# Design review: an antibody Fv against ribosomal protein L31e

The target is 50S ribosomal protein L31e from a Candidatus Bathyarchaeota archaeon. Its site combines helices, bearing both basic and hydrophobic side chains, with neighboring loops.

Target sequence: MPVQRFRITPTSRGALFKAKRWFYSTFYTKAPAEVKEENKKAWTSLAAKIVEEVNARNASDKPTRLTINYEVGPRGEFKPISAVIELMEIKPLENFTIKIAEKSEAGGK

Starting Fv: VH: EVQLVQSGAEVKKPGESLKISCKGSGYSLTGQHIGWVRQMPGKGLEWMGMISPDYSLTRYSPSFQGQVTISADKSITTAYLQWSSLKASDTAMYYCARIVFNILFAILEPWGQGTLVTVSS VL: DIVMTQTPLSSPVTLGQPASISCRSSQSDEVLLFFGDLSWLQQRPGQPPRLLIYKISKRFSGVPDRFSGSGAGTDFTLKISRVEAEDVGVYYCMQDFGDSYTFGGGTKVEIK

This is the structural model for those sequences.
Amino acid sequence: MPVQRFRITPTSRGALFKAKRWFYSTFYTKAPAEVKEENKKAWTSLAAKIVEEVNARNASDKPTRLTINYEVGPRGEFKPISAVIELMEIKPLENFTIKIAEKSEAGGK
Amino acid sequence: EVQLVQSGAEVKKPGESLKISCKGSGYSLTGQHIGWVRQMPGKGLEWMGMISPDYSLTRYSPSFQGQVTISADKSITTAYLQWSSLKASDTAMYYCARIVFNILFAILEPWGQGTLVTVSS
Amino acid sequence: DIVMTQTPLSSPVTLGQPASISCRSSQSDEVLLFFGDLSWLQQRPGQPPRLLIYKISKRFSGVPDRFSGSGAGTDFTLKISRVEAEDVGVYYCMQDFGDSYTFGGGTKVEIK
Repeated sequence: MPVQRFRITPTSRGALFKAKRWFYSTFYTKAPAEVKEENKKAWTSLAAKIVEEVNARNASDKPTRLTINYEVGPRGEFKPISAVIELMEIKPLENFTIKIAEKSEAGGK
Repeated sequence: EVQLVQSGAEVKKPGESLKISCKGSGYSLTGQHIGWVRQMPGKGLEWMGMISPDYSLTRYSPSFQGQVTISADKSITTAYLQWSSLKASDTAMYYCARIVFNILFAILEPWGQGTLVTVSS
Repeated sequence: DIVMTQTPLSSPVTLGQPASISCRSSQSDEVLLFFGDLSWLQQRPGQPPRLLIYKISKRFSGVPDRFSGSGAGTDFTLKISRVEAEDVGVYYCMQDFGDSYTFGGGTKVEIK
């Protein structure tokens, strides 16, 4: 079963936008004419569900990792099966500096 | 009331560095995003990029990637726009705006008053 | 790259008469796949931009009801039902692409 796992994005908006680009390039621009509209409908339905669940959690600006599980029909139909939405908070653990070189005196400028 | 106050106008020469600021008042930068917009004299608005100060994450418009640095200091509710070496073509008005968004839409309000940057020899 | 094209470039209008401003996206298929987030900004002479409309048609707080937005797909319209002197300025559409934005070229509304 094909799986698309996107990189972590700063927000759920960013995650959905990445998934849109992936859908567009993979299942829309190269699709045969007869399946292009069906693929758009499948994507729109999936995207609407992701939006609904993220909004219900007030999580639109949370760091997010999105995974889409799907199947591909014989004519290139996009068939989403499930989406996993990982909502996160980023907490800095520590700050430390590695000094690579001494700072120059403000150059004779 | 929520406000963004930008640093004052700058007159610079080509090759000089510059860092301008956008200070928020009436709210924390926690959970807020700040965008930067350029307006060249007599021209329209251009999106430069944005920062999410809670996470120190930035996104640049392709036209501005590598041309400017966007940063923030959350402790003083301030975002920055910075050039290492100014060019005459950087002469413009620069605006910051607060961005509040959910997954479907964004609200860009309020806007700062603008910082005029003039770069001439 | 997506370009937002506004028309007209200039809209001289008699006080009290309507004005209509159009904004069109250059790349319809990709724009159509994103749920409709187009905003309209007003920039009065010598002032910063101000939000008028977001979510295509939703007026921001404090915006008079003579301003309305509409549209779908790649074609969007801002209407001013009765232009007042304070409405002079440049109007921009702004398309949201998730982590970036694109502005239209602007439409100057002026009193003739």

Binder residues carry H: (heavy) or L: (light), and target residues have no prefix. Numbering is sequential along each chain. Every structure and outcome here reflects how a predictive model sees the interface, and none comes from an experiment.

## 1. H:101 and H:105

CDR-H3 takes F to N at position H:101 and F to Y at H:105. H:F101 lies against T11, R13 and D61 and makes a backbone hydrogen bond to S60, while H:F105 makes one to R13.

The calculation favors this variant, which becomes the parent sequence. H:N101 keeps only the S60 bond, and H:Y105 grazes R13. H:L104 gains a backbone bond to R13 as H:N102 loses one. The loop may settle better around R13, though neither change is tested alone.

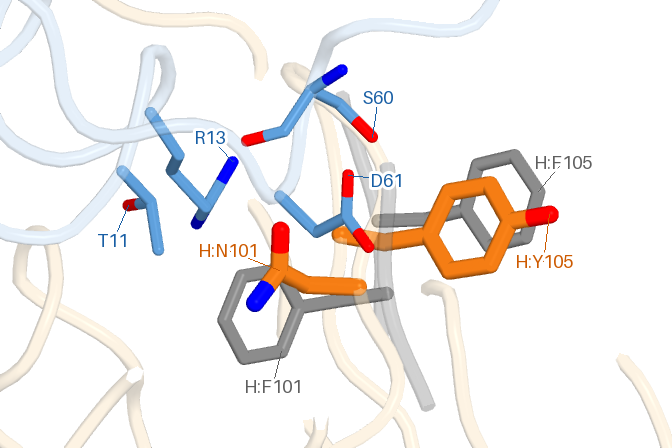
F to N at H:101 and F to Y at H:105, with old side chains gray, new ones orange, and target T11, R13, S60 and D61 blue. Throughout, dashed lines are the polar contacts of just the one model drawn; the text follows the consensus of the predictions, so the two can differ.

## 2. H:33 and H:102

The changes are H to F at position H:33 and N to P at H:102. H:H33 contacts T11 and hydrogen-bonds to the D61 backbone, while H:N102 brushes R13 and S60.

The variant ranks far lower and cannot be placed reliably. Proline may distort the CDR-H3 backbone beside R13.

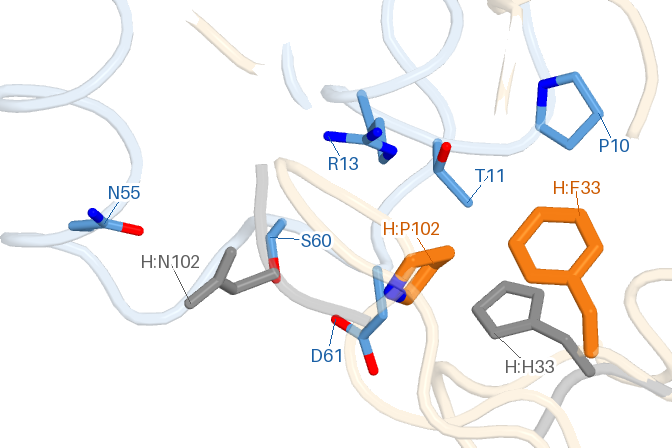
H to F at H:33 and N to P at H:102, near T11, R13 and D61.

## 3. L:30 and L:98

E to D at position L:30 accompanies G to A at L:98. L:E30 has no lasting contact, and L:G98 skims R13, G14 and F17.

Predicted affinity falls sharply, with no dependable pose. CDR-L3 may need glycine's small size or flexibility, but the effects cannot be separated.

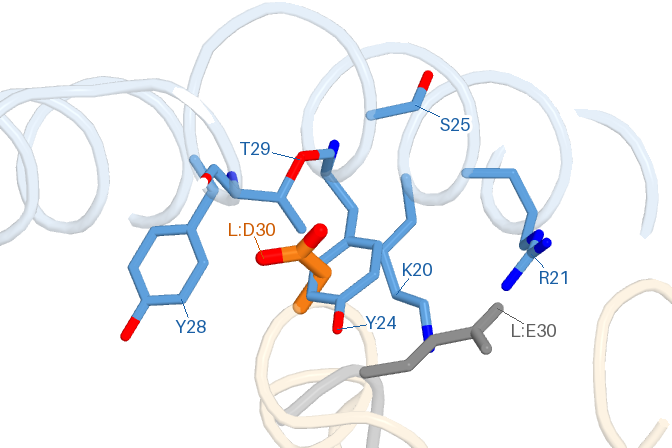
E to D at L:30, near K20, R21 and Y24.

## 4. L:98 and L:99

CDR-L3 takes G to M at position L:98 and D to S at L:99. The glycine lightly touches R13, G14 and F17, while L:D99 meets P10 and hydrogen-bonds to T11.

The pair is strongly disfavored by the calculation, and its placement is uncertain. Methionine could crowd the helix, and serine may not replace aspartate's bond.

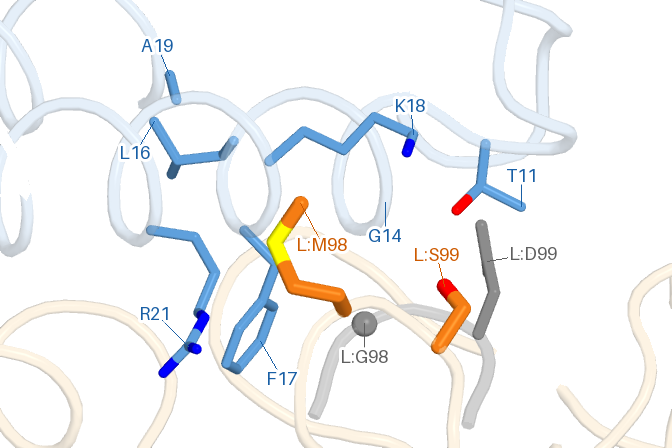
G to M at L:98 and D to S at L:99, near T11, G14 and F17.

## 5. H:54, H:57 and L:99

This variant combines D to T at position H:54, L to V at H:57 and D to K at L:99. H:D54 grazes I90, H:L57 nestles among P10, P63 and I90, and L:D99 contacts P10 and T11.

It ranks much lower, without a settled pose. Valine may underfill the hydrophobic patch, and lysine brings positive charge toward a basic surface.

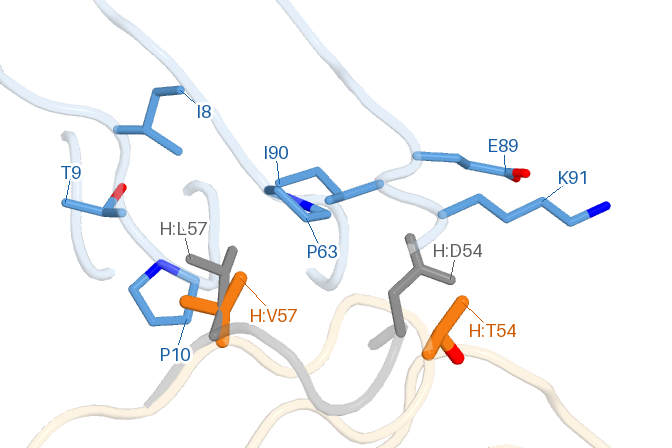
D to T at H:54 and L to V at H:57, near P10, P63 and I90.

## 6. H:31 and L:33

G to K at position H:31 comes with L to I at L:33. In the parent sequence, these residues only brush D61 and K20, respectively.

Predicted affinity falls. H:K31 still only grazes D61 and L:I33 rests against K20, but L:D96 loses its packing with R13, as does L:D99 with T11. Those CDR-L3 losses may outweigh the local gain.

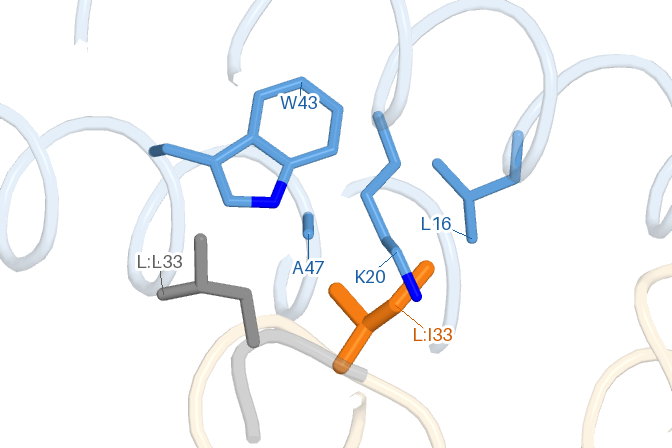
L to I at L:33, near L16, K20, W43 and A47.

## 7. H:52, H:53 and L:30

The changes are S to E at position H:52, P to Y at H:53 and E to D at L:30. H:S52 lightly touches P10, and the others lack consistent contacts.

The combination is predicted to be highly deleterious, leaving no reliable interface. Added bulk and the loss of proline might reshape CDR-H2.

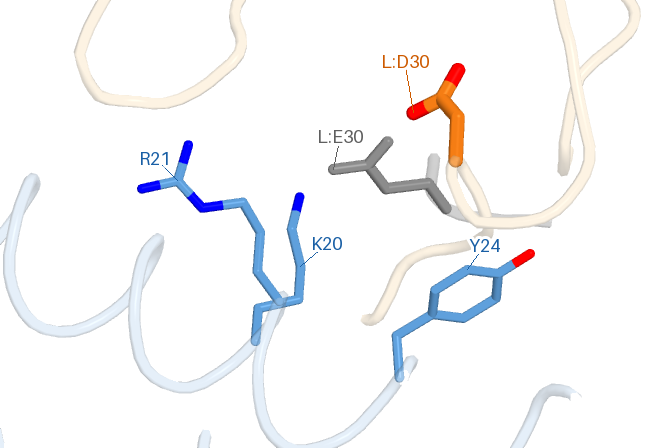
E to D at L:30, beside K20, R21 and Y24.

## 8. H:52 and L:33

S to D at position H:52 joins L to Y at L:33. The old residues make glancing contact with P10 and K20, respectively.

This variant ranks far lower, with an unresolved pose. Both acidic replacements at H:52 occur in poor variants, so charge beside nonpolar P10 is suspect, though never isolated.

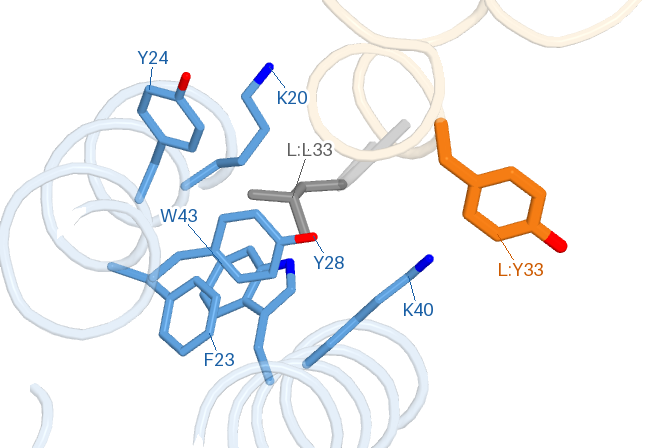
L to Y at L:33, near K20, F23, Y24 and W43.

## 9. H:57

The sole change is L to W at position H:57, where leucine sits against P10, P63 and I90.

Predicted affinity falls steeply, and no trustworthy pose emerges. Tryptophan is probably too large for this patch, which suggests that shape matters as well as hydrophobicity.

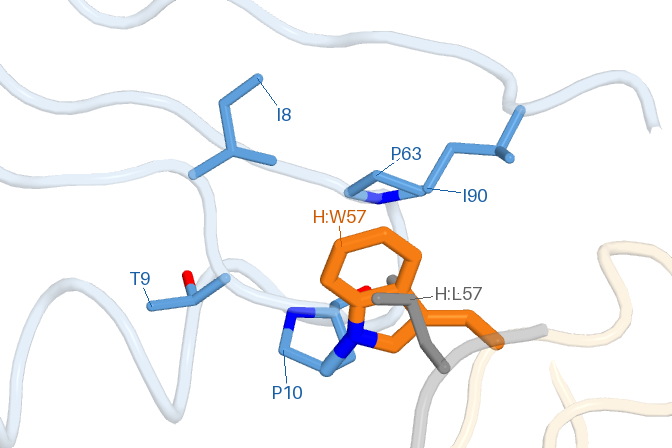
L to W at H:57, near P10, P63 and I90.

## 10. H:54, L:98 and L:99

This variant carries D to E at position H:54, G to Y at L:98 and D to W at L:99. H:D54 skims I90, L:G98 brushes R13, G14 and F17, and L:D99 engages P10 and T11.

The calculation strongly disfavors it and gives no clear placement. Adjacent aromatic rings may overcrowd CDR-L3.

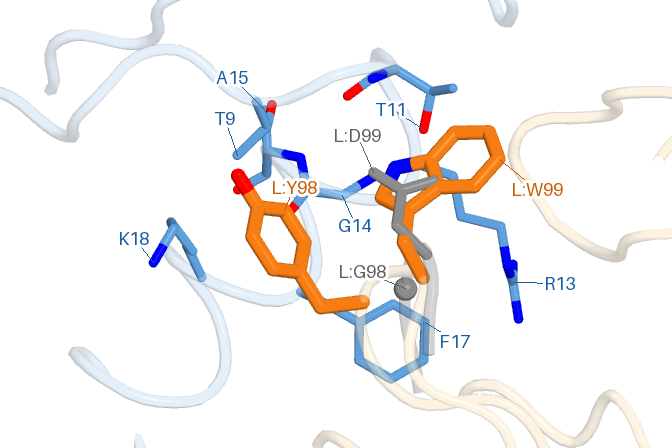
G to Y at L:98 and D to W at L:99, near T11, G14 and F17.

## 11. L:97

F to D at position L:97 replaces a ring that lies against F17.

Predicted affinity rises, making this the parent sequence. L:D97 keeps contact with F17 and adds a salt bridge to R21. H:R59 now meets P10, while L:D99 releases T11 and L:D96 loses packing with R13. Charge pairing with R21 likely outweighs these losses.

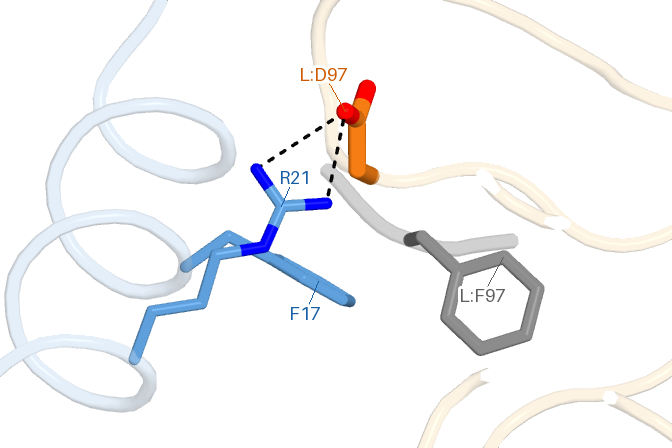
F to D at L:97, beside F17 and R21.

## 12. H:57, H:103 and L:96

The changes are L to I at position H:57, I to T at H:103 and D to G at L:96. H:L57 covers P10, P63 and I90, H:I103 fits against S12, L16, V51 and V54, and L:D96 forms a salt bridge with R13.

The result ranks far lower and lacks a credible pose. Removing a charge pair while putting a polar group among hydrophobic residues is a plausible cause.

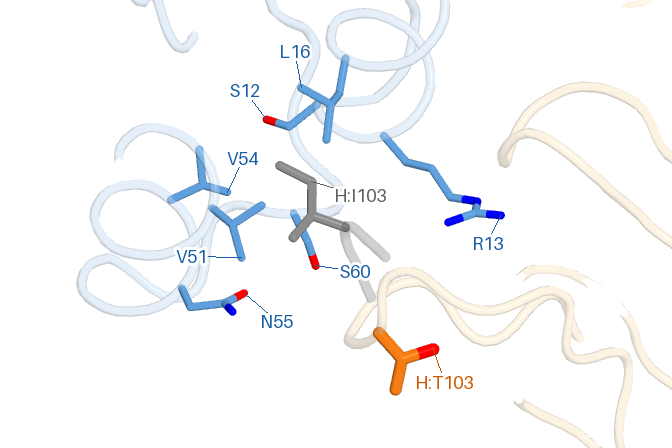
I to T at H:103, near L16, V51 and V54.

## 13. H:102, H:104 and L:27

N to G at position H:102 accompanies L to F at H:104 and Q to P at L:27. H:N102 grazes R13, N55 and S60, and L:Q27 grazes F17. H:L104 contacts V51 and makes a backbone bond to R13.

Together they are predicted to be severely deleterious. With no dependable structure, the contacts cannot explain why.

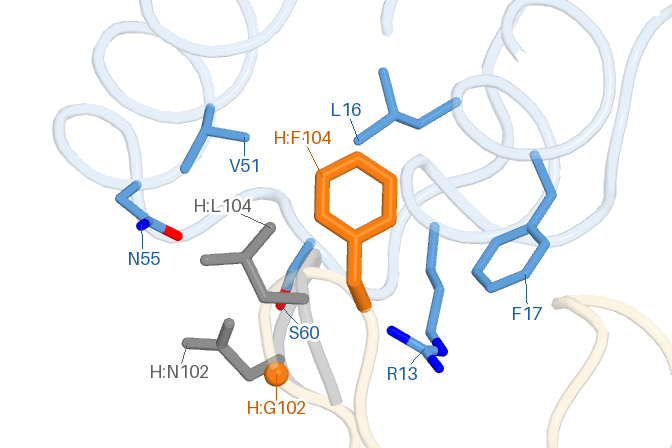
N to G at H:102 and L to F at H:104, near R13, V51 and S60.

## 14. H:59 and H:102

This variant has R to H at position H:59 and N to H at H:102. H:R59 rests on P10, and H:N102 skims R13, N55 and S60.

It ranks higher and becomes the parent sequence. H:H59 keeps the P10 contact, and H:H102 remains peripheral. Elsewhere, H:H33 and H:N101 gain hydrogen bonds to D61 and H:M50 reaches P10, so the benefit may be indirect.

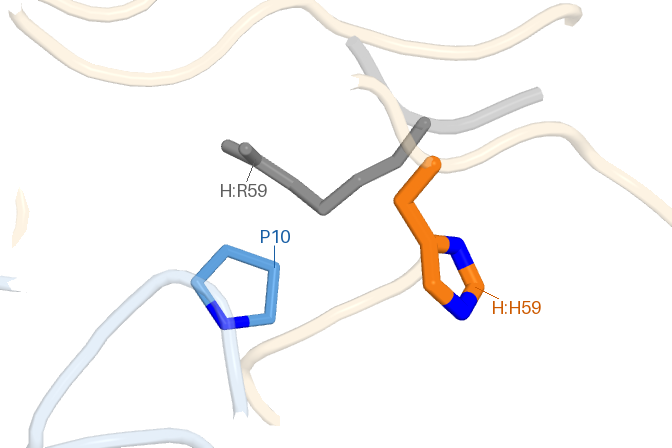
R to H at H:59, beside P10.

## 15. H:103 and H:104

CDR-H3 takes I to V at position H:103 and L to Y at H:104. Both old residues contact V51 and make backbone bonds to R13, and H:I103 also reaches S12, L16 and V54.

Predicted affinity falls markedly. The backbone bonds survive, but H:V103 loses packing with S12, R13 and L16 while gaining S60, and H:Y104 adds no partner. A new salt bridge from L:D99 to R21 does not compensate. Poorer hydrophobic fit is a likely cause.

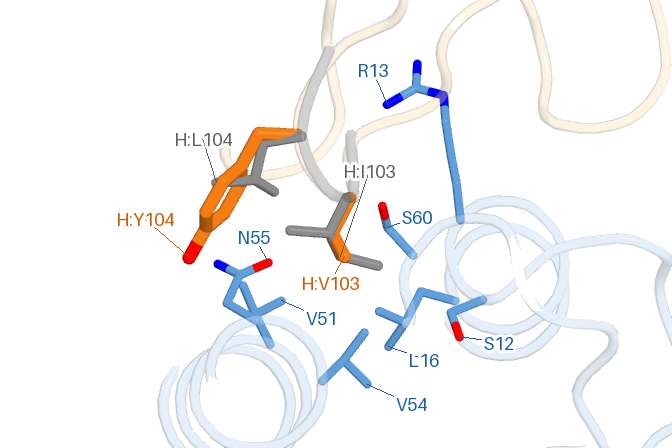
I to V at H:103 and L to Y at H:104, near R13, L16 and V51.

## 16. H:33, H:59 and H:101

The changes are H to F at position H:33, H back to R at H:59 and N to H at H:101. H:H33 and H:N101 hydrogen-bond to D61, with the latter also contacting T11 and S60. H:H59 touches P10.

The variant is favored by the calculation and carried forward. H:F33 covers P10 and T11, H:R59 stays on P10, H:H101 retains T11 and S60, and H:Y55 gains I90. Nonpolar packing may repay the lost D61 bonds. H:F33 also appears in variant 2, pointing to proline as the problem there, although the backgrounds differ.

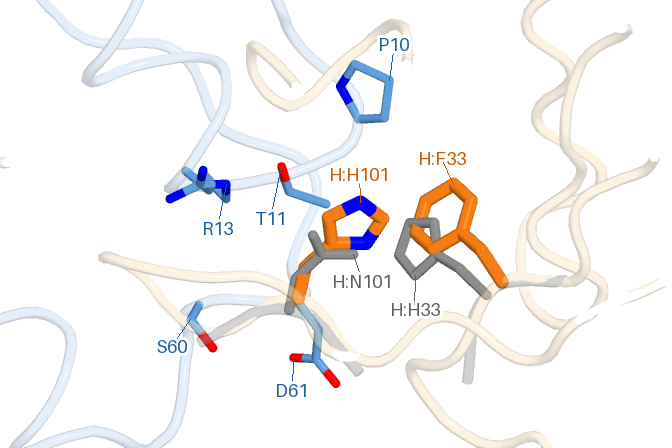
H to F at H:33 and N to H at H:101, near P10, T11, S60 and D61.

## The resulting design and what the target wants

Variant 16 is best overall and ranks far above the start, with moderate confidence in its modelled interface. Its new residues are H:F33, H:H101, H:H102, H:Y105 and L:D97.

Final Fv: VH: EVQLVQSGAEVKKPGESLKISCKGSGYSLTGQFIGWVRQMPGKGLEWMGMISPDYSLTRYSPSFQGQVTISADKSITTAYLQWSSLKASDTAMYYCARIVHHILYAILEPWGQGTLVTVSS VL: DIVMTQTPLSSPVTLGQPASISCRSSQSDEVLLFFGDLSWLQQRPGQPPRLLIYKISKRFSGVPDRFSGSGAGTDFTLKISRVEAEDVGVYYCMQDDGDSYTFGGGTKVEIK

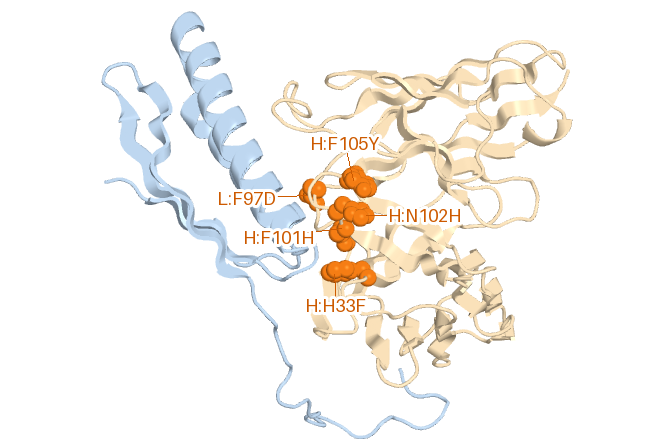
The final complex, with the target pale blue, the binder pale orange and side chains that differ from the start as orange spheres.

The predictions favor acidic light-chain residues facing the basic helix: L:D37 and L:D96 pair with R13, and L:D97, the only gain tested alone, pairs with R21. They also favor well-fitted aliphatic side chains, with H:L57 against P10, P63 and I90, and H:I103 and H:L104 against V51 while their backbones hold R13. Rings are accommodated at H:33 and H:101, beside T11.

The clearest change to avoid is tryptophan at H:57. On evidence from combined changes only, the predictions also favor keeping L:G98, and disfavor acids at H:52, proline or glycine at H:102, smaller residues at H:103 and aromatics at H:104.